Substitutions in an antibody Fv against a Cellvibrionales protein

The binder covered a mostly helical surface of its target, a PII-uridylyltransferase/glutamine-synthetase adenylyltransferase domain-containing protein from Cellvibrionales. At the center of this surface a short loop ran into a helix, flanked by acidic residues and a hydrophobic patch. Nothing was measured at the bench: all structures and binding outcomes were computed.

Target sequence: MRARMRSELTAQKDNATRFDLKRDPGGIVDIEFVVQFLVLAHADEFPSLTKWSDVIRLLEALGQKLLISPADASALSEAYLAYRGAIHVLTLEGLGPRVSDAAYSSQREQVRRVAESLLPGL

Starting Fv: VH: EVQLQESGPSLVKPSQTLSLTCSVTGVSIRYRKGNWIRKFPGNKFEYMGYINLKGKALYNPSLKSRISFTRDTSKNQFYLKLNSVTTEDTATYYCAINFLNIWGAGTTVTVSS VL: DVVMTQSPVSLPVSLGDQASISCRSSQSLTNSNGDSFVHWFLQKPGQSPKLLIYKNSKRASGVPDRFSGSGSGTDFTFKISRVEAEDLGVYFCFQDLQPHWTFGGGTKLEIK

This is the structural model for those sequences.
Amino acid sequence: MRARMRSELTAQKDNATRFDLKRDPGGIVDIEFVVQFLVLAHADEFPSLTKWSDVIRLLEALGQKLLISPADASALSEAYLAYRGAIHVLTLEGLGPRVSDAAYSSQREQVRRVAESLLPGL
Amino acid sequence: EVQLQESGPSLVKPSQTLSLTCSVTGVSIRYRKGNWIRKFPGNKFEYMGYINLKGKALYNPSLKSRISFTRDTSKNQFYLKLNSVTTEDTATYYCAINFLNIWGAGTTVTVSS
Amino acid sequence: DVVMTQSPVSLPVSLGDQASISCRSSQSLTNSNGDSFVHWFLQKPGQSPKLLIYKNSKRASGVPDRFSGSGSGTDFTFKISRVEAEDLGVYFCFQDLQPHWTFGGGTKLEIK
Repeated sequence: MRARMRSELTAQKDNATRFDLKRDPGGIVDIEFVVQFLVLAHADEFPSLTKWSDVIRLLEALGQKLLISPADASALSEAYLAYRGAIHVLTLEGLGPRVSDAAYSSQREQVRRVAESLLPGL
Repeated sequence: EVQLQESGPSLVKPSQTLSLTCSVTGVSIRYRKGNWIRKFPGNKFEYMGYINLKGKALYNPSLKSRISFTRDTSKNQFYLKLNSVTTEDTATYYCAINFLNIWGAGTTVTVSS
Repeated sequence: DVVMTQSPVSLPVSLGDQASISCRSSQSLTNSNGDSFVHWFLQKPGQSPKLLIYKNSKRASGVPDRFSGSGSGTDFTFKISRVEAEDLGVYFCFQDLQPHWTFGGGTKLEIK
């Protein structure tokens, strides 16, 4: 697992085109904005949503309350964990939060689709 | 308490446009997708699609050429239009929100000459 | 489109029996994390559908523990451990993993 992950991340560092795991469309910031938006939009109905700051726990709560579809909640959670794991490895190697533009294409597409359907101005 | 109610004609002639309204009380539709589902005679359900909170719709491909969804947050309503109906469009039509957790009571539409 | 095939079409039972309903999908509904995106509804006579089980095995709020779901991949099972009169109606599986969303053909639970 660790060796395979390192090899994929290192090989992508050698490519000309990169994806920023944090800031590019389909990345962490989009997931965080979706969560923040949904919490604020539904906090009056579900005050318990304001008790958490952990993105994964909030996505679980939003999905349990069916304020997003179960598949969308899972897609955002899985992408978030994958991106945070990749950033952790890159940070330990002294690298920025960028990978090959080919990486995480499925997760990035799913996150973009959900964010565009929910966030104002996207 | 959250309630949804479908309204519109119970009888529509072939080739006409079916127009239905989903009226929502107890919560705002502003931040919720509005779903349309129909049940044919014989207990077969078809997911027709949704309208998202930005007013953009995702349609069932089998209906895409004939169907449109709109919404009006000031009235807390969302709408279905189905063009060029045939007897095969005879069904009970439902609206739903919060994924498919809260449904309206359904309205039966018969397409007949 | 993902085809959802339910069996049986009709399931006669006696009150107190266990009931078991199958739903098979034309594509896997289980993701790499092992989560399954099959949901189960009941429509009682004269009523709107009610969500009973979501994500294969999670009971919706207020749903009794005699209702359960299991399975993975393309094969899913819904069970009622002891059928009560209020459980009679038509049961549907539904998937939200693959666009466009699809229902199973339904299983009518009825008295023998």

Numbering is sequential along each chain and follows no antibody scheme. Binder residues are marked heavy or light; unmarked residues belong to the target. Each step was compared with the working design, the best found up to that point.

1. The heavy R32F + heavy F99M variant was dropped, being predicted to bind far worse. Heavy F32 still lay against H42 but could not replace the arginine's salt bridge to E45. Heavy M99 kept contact with L66, S69 and P70 but lost the backbone hydrogen bond to L66, and heavy K54 lost its bonds to E116 and L119. Either substitution could have been responsible.

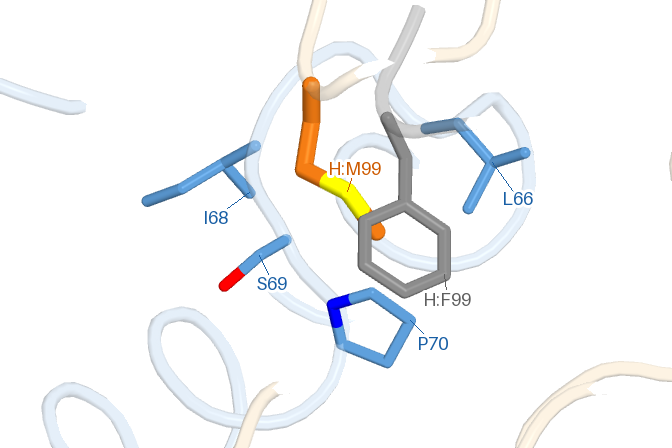
Heavy F99M beside L66, S69 and P70, with the old side chain gray, the new one orange and target residues blue. Only one of the repeated predictions is pictured each time, with dashes for its possible hydrogen bonds; some don't hold up in repeat predictions, and the text doesn't count them.

2. For heavy F99Y, the predicted binding verdict was neutral. Tyrosine preserved the contacts of this CDR-H3 ring and also reached I68. Hydrogen bonds appeared elsewhere to the A41 and K65 backbones, while light N31 lost its bond to S74. The site apparently had room for a hydroxyl, but phenylalanine was retained.

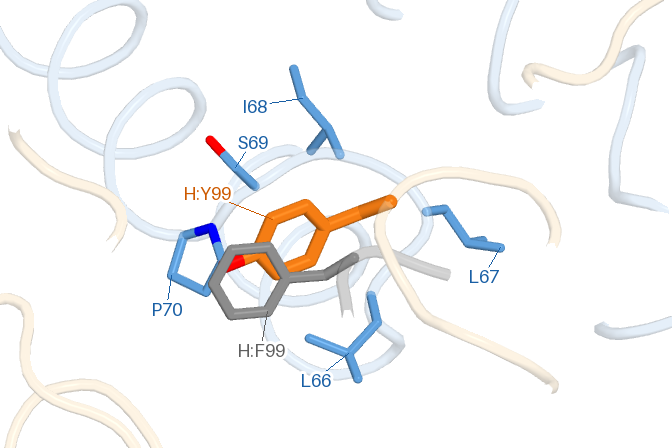
Heavy F99Y beside target residues L66 to P70.

3. The heavy L53M mutant was expected to bind much as the working design did and was not kept. Both side chains rested on F37 and L118, suggesting that this patch accepted either flexible hydrophobic residue from CDR-H2.

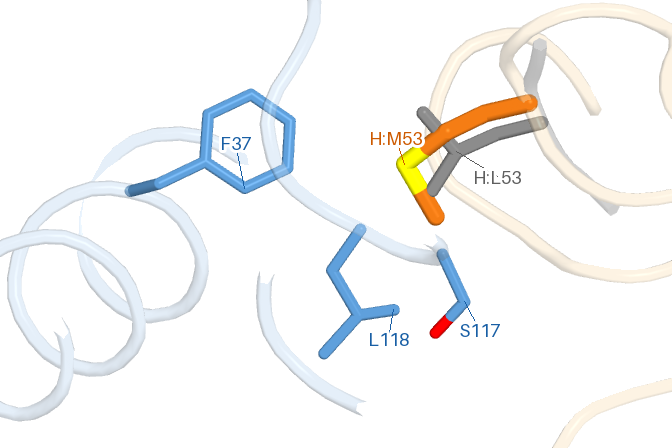
Heavy L53M with F37, S117 and L118.

4. In the heavy K33Y + heavy K54S variant, modelled binding was about as strong as before. Heavy K33 had only grazed the target, whereas tyrosine hydrogen-bonded to S117 and leaned on L118. The short heavy S54 gave up the lysine's bonds to the backbones of E116, L119 and L122. Gain and loss may have cancelled, and neither substitution was kept.

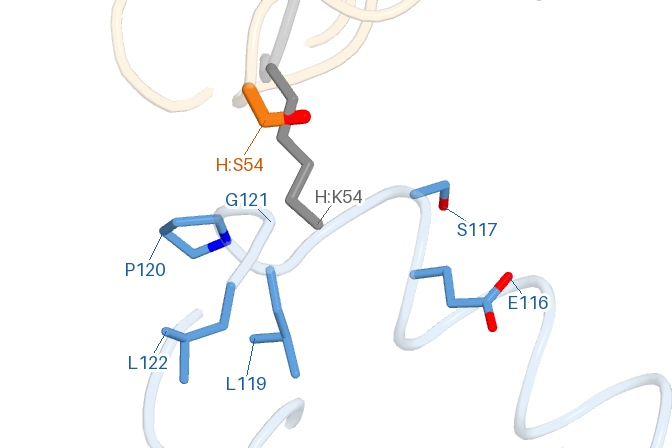
Heavy K54S with E116, L119, P120 and L122.

5. Heavy K54W + light S32R was predicted to leave binding essentially unchanged. Tryptophan stayed against L119 and P120 without the lysine's backbone bonds. In CDR-L1, light R32 formed a salt bridge with E78, which no longer bonded to light N31 or sat near the like charge of light D35. This may have been another even trade, and the starting Fv remained the working design.

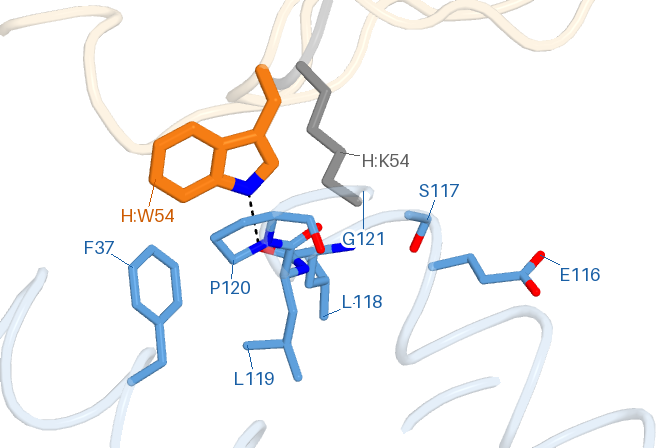
Heavy K54W with F37, E116, L119 and P120.

6. The heavy F99W + light D96W variant was discarded, with far weaker predicted binding. Heavy W99 reached I68 but lost P70 and the backbone bond to L66. Light W96, in CDR-L3, lost the hydrogen bond to the A71 backbone and only brushed the target. Two bulky rings probably fitted poorly around the central loop, although their effects could not be separated.

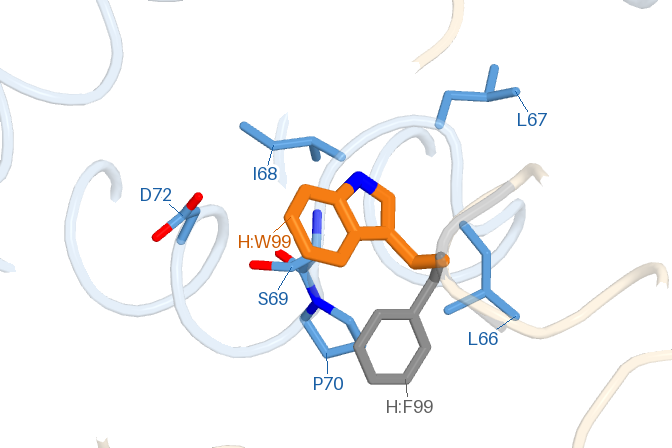
Heavy F99W with L66, I68, S69 and P70.

7. For light D96E, the computed verdict on binding was favorable, and the variant became the working design. Glutamate kept both the packing and the backbone hydrogen bond at A71 and added a bond to S69, plausibly because its extra methylene extended the carboxylate's reach. Light Y54 settled against P70, and light K55 replaced light N31 as the partner of S74. The gain came despite loss of the backbone bond between heavy F99 and L66.

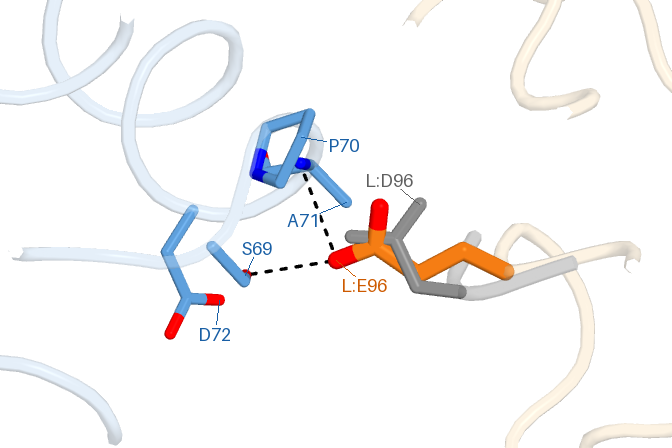
Light D96E with S69, P70, A71 and D72.

8. The light N33S mutant was expected to bind about as well as the working design. Serine touched and hydrogen-bonded to E78 just as asparagine had, so either small polar residue seemed adequate. Asparagine stayed.

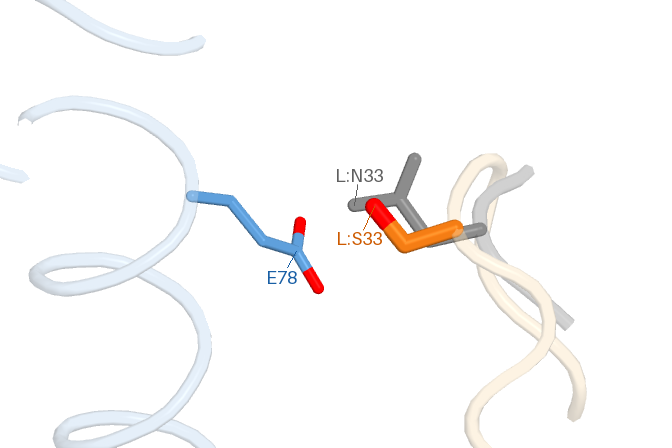
Light N33S beside E78.

9. In the heavy K56I + light D35N variant, predicted binding was stronger than in the working design, and both substitutions were carried forward. Light D35 had held a negative charge near E78; the similarly sized but neutral asparagine hydrogen-bonded to it instead. Heavy position 56 made no lasting target contact with either side chain. Relief of repulsion was therefore the likelier explanation, though neither substitution was tried alone.

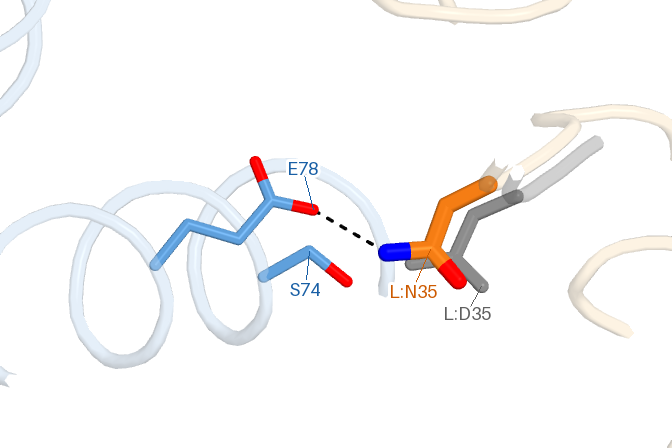
Light D35N with S74 and E78.

10. Light E96D was predicted to weaken binding and was rejected. The shorter aspartate held A71 but lost S69. Light Y54 also left P70, and a salt bridge that had by then formed between heavy K33 and D72 disappeared. Backbone bonds gained at S117 and L66 evidently did not compensate, which supported the reading of step 7 that reach mattered.

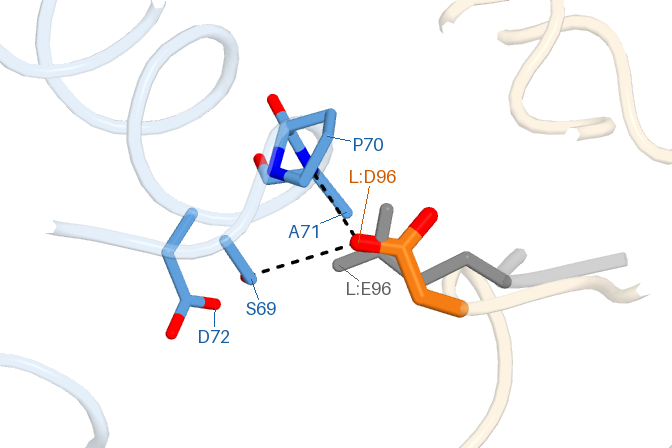
Light E96D with S69, P70, A71 and D72.

11. The heavy Y31N variant showed no clear gain or loss in predicted binding and was set aside. Asparagine met F37 and A41 as tyrosine had, implying that this CDR-H1 contact did not require a ring.

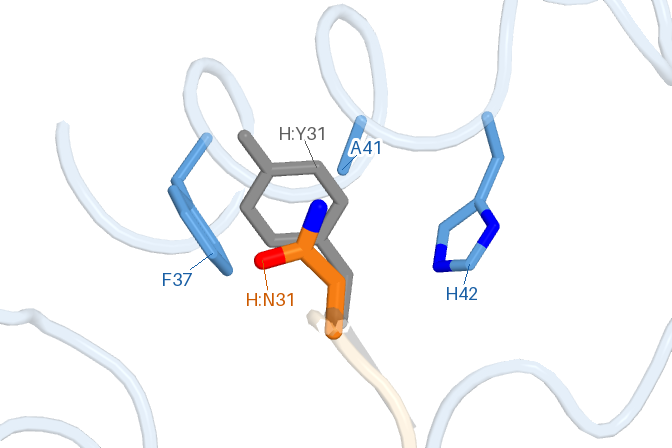
Heavy Y31N with F37, A41 and H42.

12. For heavy N52Y + light E96V, the modelled binding verdict was strongly unfavorable, and the pair was dropped. Valine, with no polar side-chain atoms, lost the bonds to S69 and A71 and all stable target contact. Heavy N52 had only skimmed S117; tyrosine lay on L118 and bonded to its backbone, while heavy L53 came away from F37 and L118. The D72 salt bridge broke, and new heavy-chain contacts at D44 and E45 suggested a shifted pose. Step 10 made the missing glutamate a likely cause, but the tyrosine may have contributed.

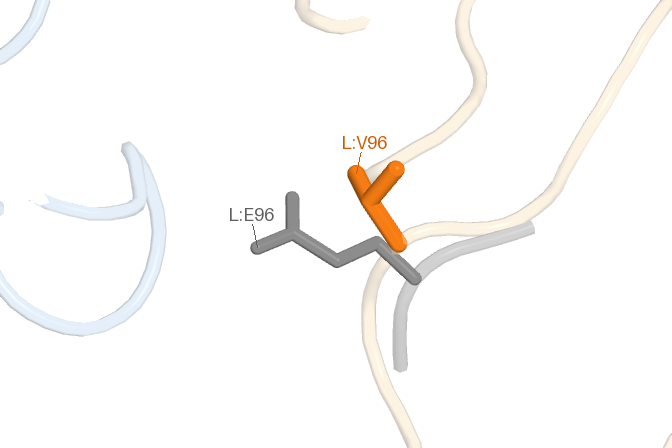
Light E96V, with the old binder laid onto the new pose and no target residue drawn.

13. The light H39Y mutant was expected to bind less tightly than the working design and was not kept. Both rings touched P70, so the local contact did not explain the result. The larger side chain may have nudged the interface, since light Y54 gained Q64, light K55 gained P70, and heavy K33 lost D72.

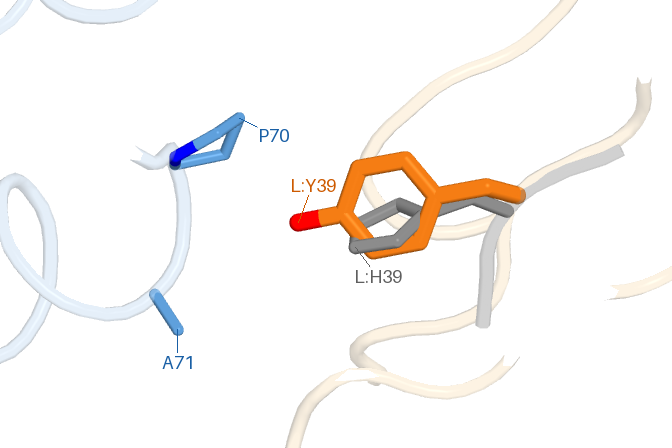
Light H39Y with P70 and A71.

14. In the heavy Y31F variant, computed binding was about as strong as in the working design, which stayed unchanged. Contact with F37 and A41 persisted without the hydroxyl, consistent with the tolerance seen in step 11.

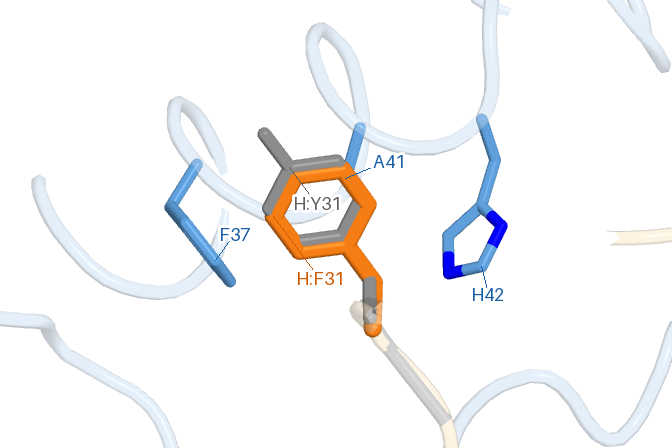
Heavy Y31F with F37, A41 and H42.

15. Heavy F99L + light N31Y was predicted to weaken binding greatly and was rejected. Leucine held L66 and S69 but lost P70. Light Y31 exchanged the bond to E78 for one to Q110 and contact with S74 and A75. Light N33 and light N35 also lost their hold on E78, and the D72 salt bridge opened. Poorer central packing, the disrupted polar network, or both could account for the loss.

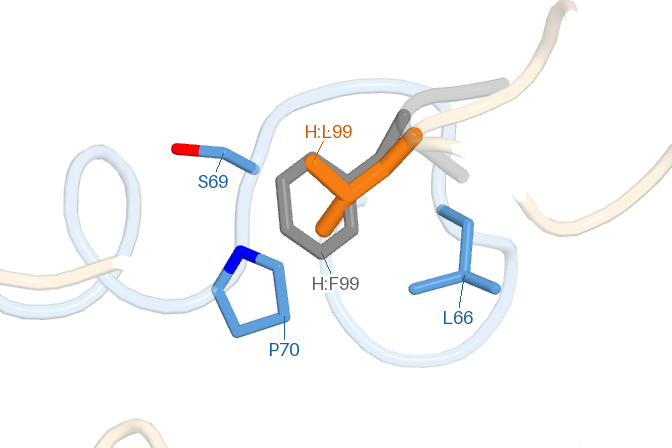
Heavy F99L with L66, S69 and P70.

The best design overall carried heavy K56I + light D35N + light D96E. It was predicted to bind better than the starting Fv, and its interface was modelled with confidence.

Final Fv: VH: EVQLQESGPSLVKPSQTLSLTCSVTGVSIRYRKGNWIRKFPGNKFEYMGYINLKGIALYNPSLKSRISFTRDTSKNQFYLKLNSVTTEDTATYYCAINFLNIWGAGTTVTVSS VL: DVVMTQSPVSLPVSLGDQASISCRSSQSLTNSNGNSFVHWFLQKPGQSPKLLIYKNSKRASGVPDRFSGSGSGTDFTFKISRVEAEDLGVYFCFQELQPHWTFGGGTKLEIK

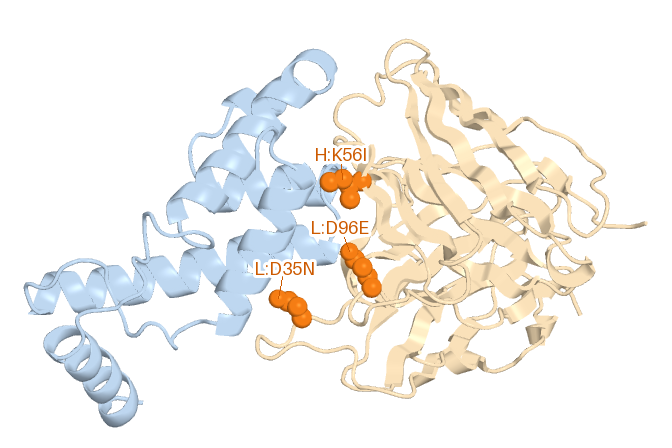
The final complex, with the target pale blue, the binder pale orange and side chains that differ from the start as orange spheres.

The predictions most clearly favored glutamate at light 96, long enough to bond to both S69 and the A71 backbone. Around P70 they favored phenylalanine or tyrosine at heavy 99 and histidine over tyrosine at light 39, supported by light F37 and light Y54. Facing E78, they favored small, neutral hydrogen-bond donors at light 31, 33 and 35. Heavy R32 and heavy K33 supplied positive charges for E45 and D72, and heavy K54 bonded to the target's C-terminal backbone, although it was replaceable in paired substitutions. Heavy 53 accepted leucine or methionine against F37 and L118, and heavy 31 was tolerant.

The models argued against shortening light E96 and, less directly, against an acid beside E78. Hydrophobic residues at light 96 or heavy 32, tyrosine at light 31 or heavy 52, and methionine, leucine or tryptophan at heavy 99 all accompanied large predicted losses, but only in pairs, so their individual costs remained uncertain.